# Side-chain replacements in a nanobody against a HalOD1 domain

The nanobody covered a largely loop-built surface of the HalOD1 output domain-containing protein from Halomicrobium, where aromatic and aliphatic side chains lie among acidic ones beside the end of a helix. All structures and binding effects described here were computed, and none was measured.

Target sequence: MSFNHGIYVLDGDDGDEWVTPRPVDEVVVDAVAASTDLERGDLDAIDAYADLDEVAAVVADGDRESVTFPVEGHEVTLTREGDVSVA

Starting nanobody: QVQLVESGGGLVQAGGSLRLSCAASGSTFPIWAMGWYRQAPGKQRDFLAVIIRNGYARYADSVKGRFTISRDNAKNTAYLQMNSLKVEDTAVYYCAAILLDEDGPEYWGQGTQVTVSS

Predicted starting complex, target first:
């Protein structure tokens, strides 16, 4: 069951023929699962890890360039472009 | 319920410029993304550019550097500035919009013809 907070990012790169918005919750979970030994079932919803107002200021409003927050021992950075990096 | 109306199309010589506009009306939700596509006769609809509400824009490789998308959120209007036009840019240009109310429908305009002559 996917949960979203009404905050979306663009999926894909500049060459994509079709553009589909993705819930930011799913993009973060997918990035963490792809970069770590954590699985989707190990993760809570993004509001357990981040201030949703700060997330929205980056990806919805464009007021800030990025936001960084911890997810289960990993540092996650989300940019205005919708890129997610996991450290 | 959302209506998209394109304008600014027409006949232009190769090397010239045109600016397309797309005005959106009737939306009860903020329009999350507005974009442009085109379709030449006998071809599939091609993605050109999209801009989301936060100002981030994306472009197809084929138009990168020549086309610029922008939007005016107060007017619910998107613009496509097309420079260095080529005959192969001849097509019907469509505006599209995406709302945030679900994984939901894209809205499309009826299109505006752009014809580039050599």
């Amino acid at each position: 069951m996917s949960f979203n907070h009404g905050i979306y990012v663009l999926d894909g790169d500049d060459g994509d023929e079709w553009v589909t918005p993705r819930p930011v919750d799913e993009v973060v979970v997918d990035a963490v699962a792809a970069s770590t030994d954590l699985e989707r079932g190990d993760l809570d919803a993004i509001d357990a890890y981040a201030d949703l107002d700060e997330v929205a200021a980056v990806v919805a409003d464009g007021d800030r360039e990025s936001v960084t927050f911890p997810v289960e021992g990993h540092e996650v950075t989300l940019t205005r472009e919708g890129d997610v990096s996991v450290a | 319920q959302v209506q998209l109306v394109e304008s600014g199309g027409g006949l232009v010589q190769a090397g010239g410029s045109l600016r397309l506009s797309c005005a959106a009306s009737g939306s009860t939700f903020p329009i999350w993304a507005m974009g442009w596509y085109r379709q030449a006769p006998g071809k599939q609809r091609d993605f050109l550019a999209v801009i989301i509400r936060n100002g981030y824009a994306r472009y197809a490789d084929s138009v990168k550097g020549r086309f610029t998308i922008s939007r005016d959120n107060a007017k619910n209007t998107a613009y496509l500035q097309m420079n260095s036009l080529k005959v192969e840019d001849t097509a019907v240009y469509y505006c599209a919009a995406i709302l945030l109310d679900e994984d939901g429908p894209e809205y499309w305009g009826q299109g505006t013809q752009v014809t580039v002559s050599s």

Residues are numbered sequentially along each chain, not by an antibody scheme. Each mutant was made from, and compared with, the best design so far, called the reference.

(1) Y56R replaced a CDR2 tyrosine that lay against target Leu10 and Glu81. Predicted binding was about unchanged, and the replacement was not kept. Arginine touched the same residues and hydrogen-bonded to their backbones, perhaps just offsetting the loss of the ring.

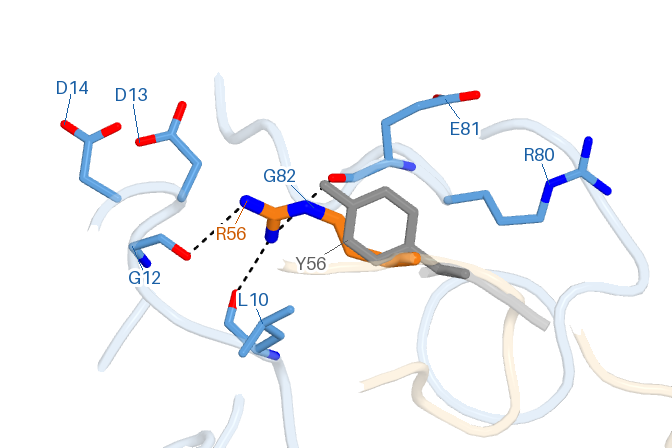
Y56R near target Leu10, Arg80 and Glu81, with the old side chain gray, the new one orange and target residues blue. The close-ups each come from a single predicted structure, whose polar contacts are dashed; the text counts only contacts that most of the models share.

(2) W32H changed the CDR1 tryptophan that contacted target Tyr8, Val9, Leu10 and Pro21. The mutant scored below the reference. It could not be placed reliably on the target, possibly because the smaller, more polar histidine could not span this hydrophobic patch.

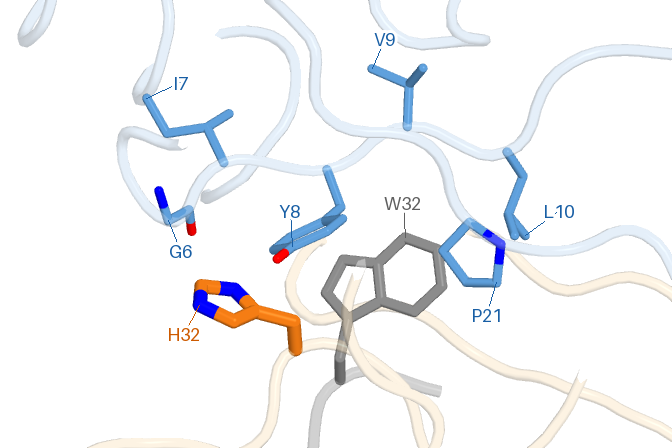
W32H with target Tyr8, Val9, Leu10 and Pro21.

(3) N54K altered a CDR2 asparagine that hydrogen-bonded to the backbone of target Val59 and Arg80 and rested against the helix end. Predicted affinity decreased. No dependable complex emerged, but a long lysine probably could not reproduce the bonds of the short amide.

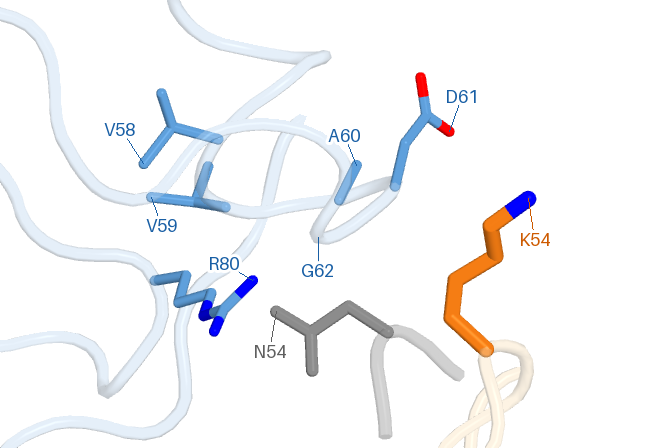
N54K beside target Val59, Ala60, Asp61 and Arg80.

(4) V50K+L100Y changed a CDR2 valine touching target Val19 and a CDR3 leucine touching target Tyr8. The pair was predicted to be harmful, and the binding geometry was uncertain. Burying a lysine at a nonpolar contact may have been costly, although the replacements were not separated.

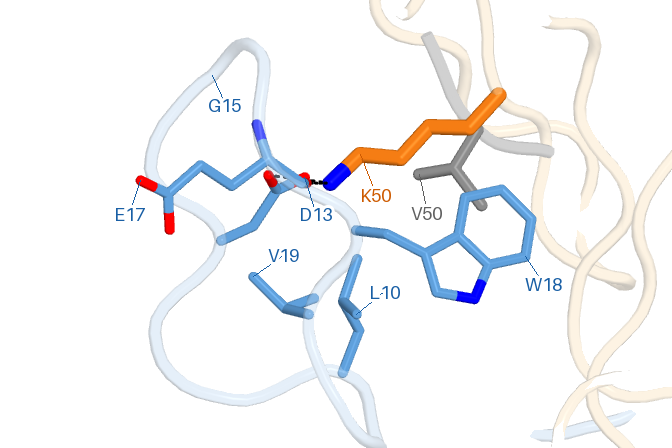
V50K near target Glu17, Trp18 and Val19.

(5) G104L added a side chain at a CDR3 position that had no stable contact with the target. Predicted binding was stronger, and this mutant became the reference. Leucine reached target Tyr8 and Pro21, probably extending the hydrophobic contact made by binder Trp32.

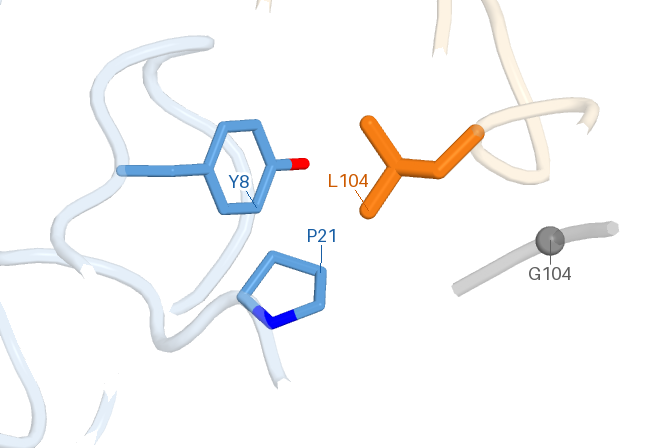
G104L with target Tyr8 and Pro21.

(6) L100D put an acid in place of the CDR3 leucine lying on target Tyr8. It was predicted to be harmless but brought no gain and was not retained. Aspartate only grazed target Gly6 and Tyr8, suggesting that the leucine contact was dispensable in this design.

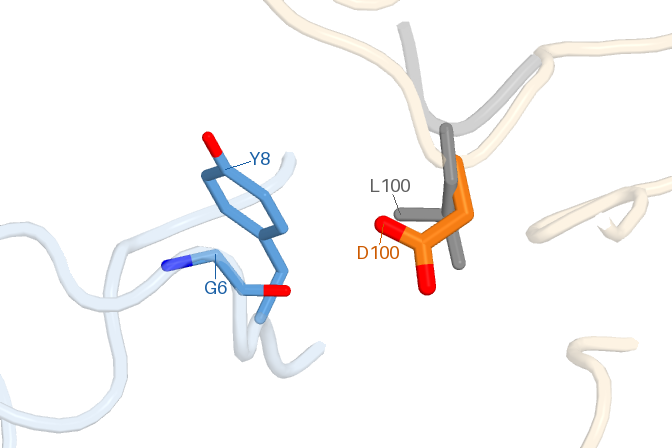
L100D with target Gly6 and Tyr8.

(7) R53S+Y56R changed two CDR2 residues: Arg53 formed a salt bridge with target Asp61, and Tyr56 contacted target Leu10 and Glu81. Predicted affinity increased greatly, and both replacements were carried forward. Ser53 hydrogen-bonded to the backbone of target Ala60, and Arg56 to that of target Leu10 and Glu81. Binder Asn54 and Arg58 also gained bonds to the target backbone, at Ala60 and Glu17 respectively. The small serine may have let the loop settle closer. Since Y56R alone had been neutral earlier, the gain probably came from Ser53 or from the combination.

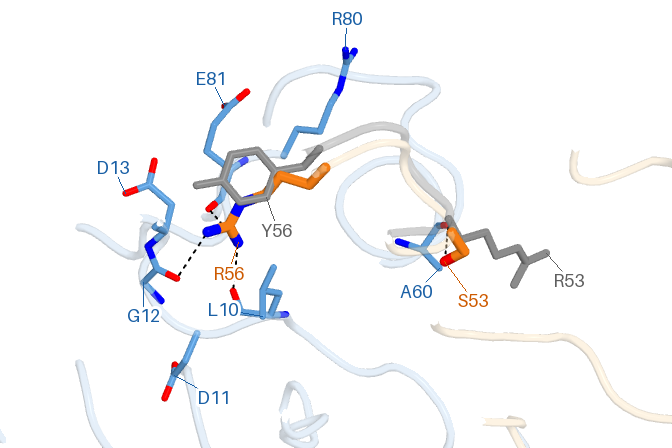
R53S+Y56R with target Leu10, Asp11, Ala60 and Glu81.

(8) G35T enlarged a CDR1 glycine in marginal contact with target Trp18. The mutant scored level with the reference and was set aside. Threonine brushed target Val19, and gains elsewhere, at target Val9, Asp13 and Asp14, may have balanced the loss of contacts from binder Ala96 and Glu106 to target Trp18.

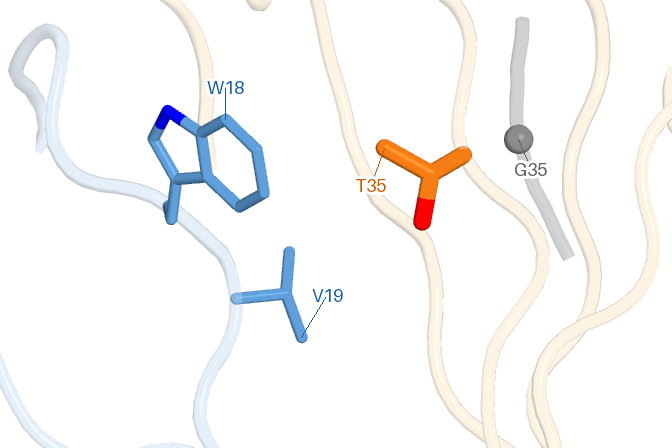
G35T beside target Trp18 and Val19.

(9) R58K+L104G altered the CDR2 arginine that bonded to the backbone of target Glu17 and Trp18, and the CDR3 leucine on target Tyr8 and Pro21. Predicted binding was much weaker. Lysine kept those backbone bonds, but glycine gave up the leucine's contacts, and binder Glu106 lost its hold on target Trp18. Undoing G104L probably contributed, though the share due to lysine was unknown.

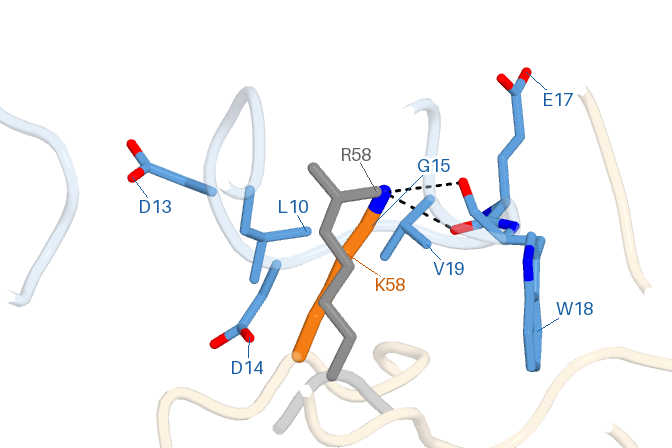
R58K with target Asp13, Gly15, Glu17 and Trp18.

(10) L100N placed an amide where the CDR3 leucine met target Tyr8. Predicted affinity decreased sharply. Asparagine made no lasting contact, and binder Arg58 lost its bond to target Glu17. The contacts did not explain why the similarly sized aspartate had been tolerated, although the reference had changed in between.

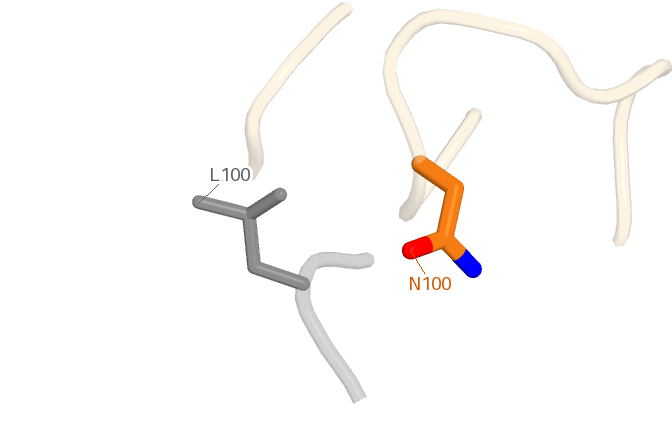
L100N, with the old binder laid onto the new pose and no target residue close enough to draw.

(11) I52S shortened the CDR2 isoleucine that sat against target Leu10. The mutant scored far below the reference and had no well-defined binding mode. A small, polar serine presumably left the target leucine without its nonpolar partner.

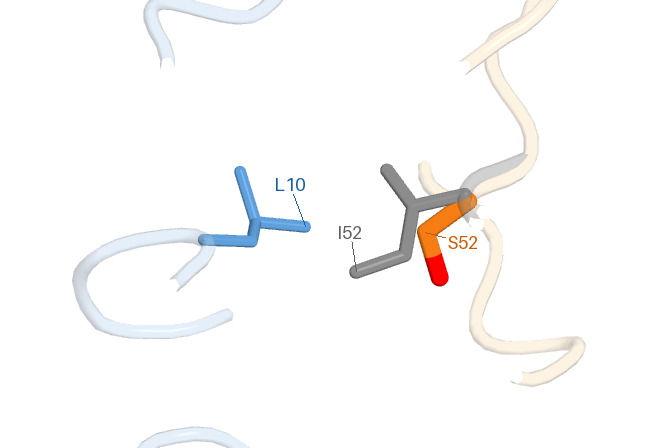
I52S laid onto the earlier design's pose, with target Leu10.

(12) V50E replaced the CDR2 valine that now touched both Trp18 and Val19 of the target. It was predicted to be very harmful, and no trustworthy complex was obtained. Together with the lysine-containing mutant 4, this suggested that the nonpolar site accommodated neither charge well.

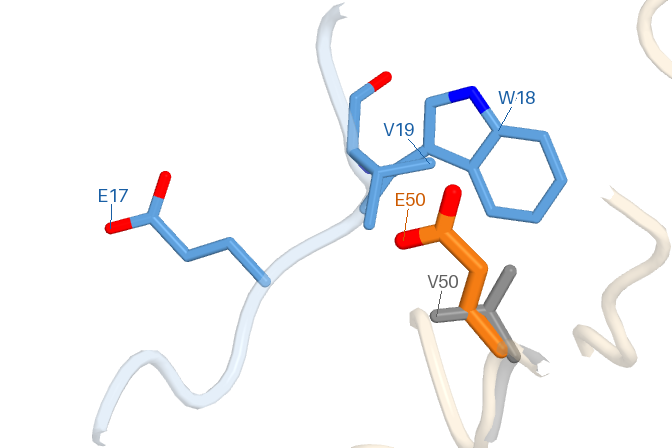
V50E laid onto the earlier design's pose, with target Glu17, Trp18 and Val19.

(13) E106Q neutralized a CDR3 glutamate that lay against target Trp18 and hydrogen-bonded to it. The mutant scored above the reference and took its place. Glutamine made the same contacts, so the benefit may have come from removing a negative charge facing an acidic target.

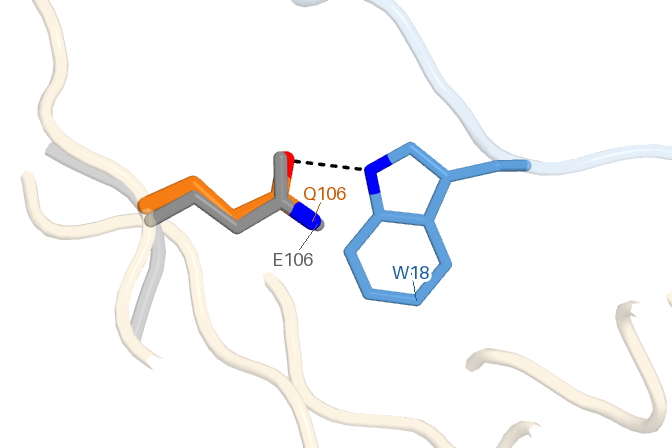
E106Q with target Trp18.

(14) N54S shortened the CDR2 asparagine, whose side chain by then bonded to the backbone of target Val58, Val59 and Arg80. A large decrease in predicted affinity followed. Serine retained only the contact and main-chain bond with target Ala60. As lysine had also been unfavorable, the site appeared to need both the reach and the bonding pattern of asparagine.

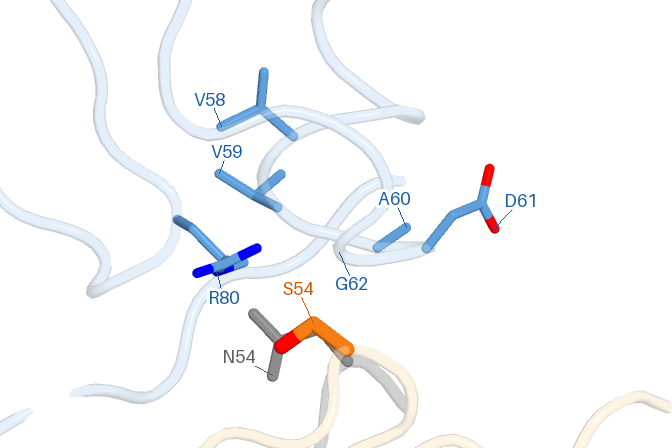
N54S among target Val58, Val59, Ala60 and Arg80.

(15) R56E reversed the charge of the CDR2 arginine that bonded to the backbone of target Leu10, Asp11 and Glu81. Predicted binding was far weaker. Those bonds disappeared, as did the bonds from binder Arg58 to the target backbone, and the new glutamate sat close to target Glu81. Charge repulsion would explain why tyrosine and arginine were accepted here while glutamate was not.

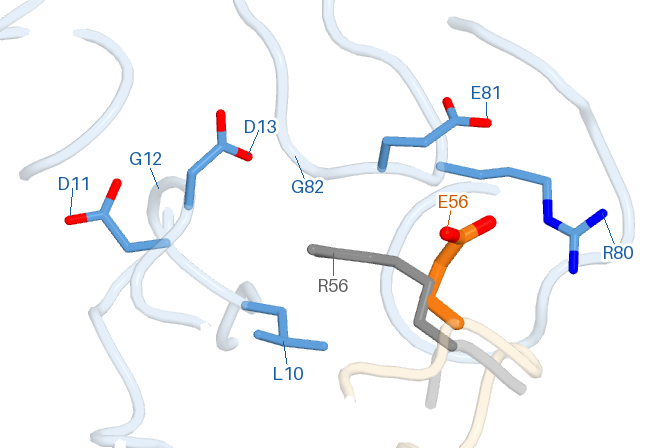
R56E near target Leu10, Asp11, Arg80 and Glu81.

(16) Y59A+L100E changed a CDR2 tyrosine that skimmed target Gly15 and Asp16, and the CDR3 leucine on target Tyr8. The combination was predicted to be strongly harmful and left the nanobody's position unresolved. Added negative charge or lost structural support from the tyrosine could have been responsible.

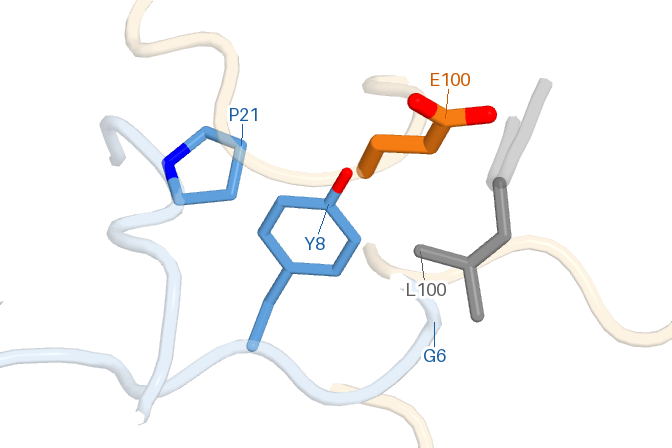
L100E laid onto the earlier design's pose, with target Gly6, Tyr8 and Pro21.

(17) G35Y+R58K replaced the CDR1 glycine at the edge of target Trp18 and the CDR2 arginine bonded to the backbone of target Glu17 and Trp18. The mutant scored far below the reference, without a credible bound structure. Tyrosine may have crowded the interface, but R58K had also appeared in mutant 9, and neither replacement was tested alone.

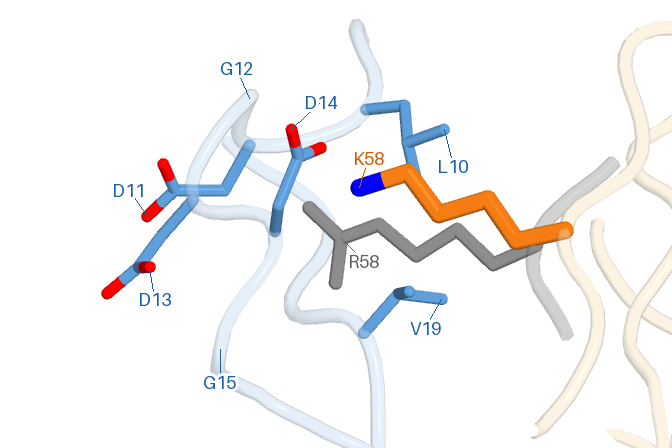
R58K with target Leu10, Asp13, Gly15 and Val19.

The best design overall was mutant 13, which carried R53S+Y56R+G104L+E106Q. It scored far above the starting nanobody, and its interface was predicted with moderate confidence.

Final nanobody: QVQLVESGGGLVQAGGSLRLSCAASGSTFPIWAMGWYRQAPGKQRDFLAVIISNGRARYADSVKGRFTISRDNAKNTAYLQMNSLKVEDTAVYYCAAILLDEDLPQYWGQGTQVTVSS

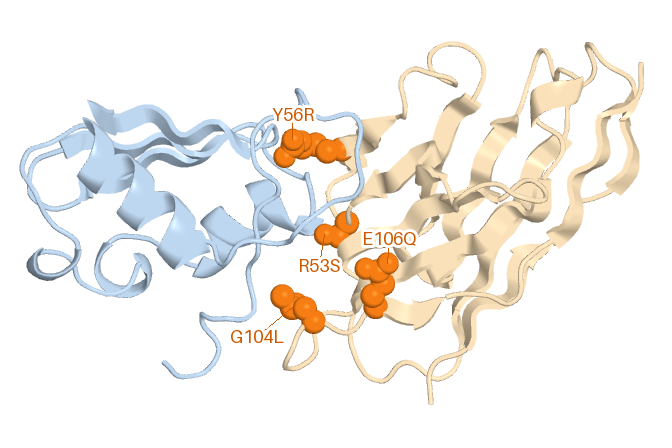
The final complex, with the target pale blue, the binder pale orange and side chains that differ from the start as orange spheres.

The predictions favored a binder that covered the target's hydrophobic loop residues with nonpolar side chains. Binder Trp32 and Leu104 lay over target Tyr8 and Pro21, binder Ile52 on target Leu10, and binder Val50 on target Trp18 and Val19. Binder Tyr37, Phe47, Ala96 and Ile98 also surrounded that tryptophan but were never varied, and at neighboring position 106 a neutral amide was preferred to an acid.

On the polar side, the predictions favored hydrogen bonds from CDR2 to the target backbone, supplied by Asn54, by a small Ser53 paired with Arg56, and probably by Arg58. They argued against smaller polar residues at binder positions 32 and 52, charge at 50, a longer or shorter side chain at 54, and an acid at 56. Leucine remained the safest choice at 100, although aspartate was tolerated there in an earlier design.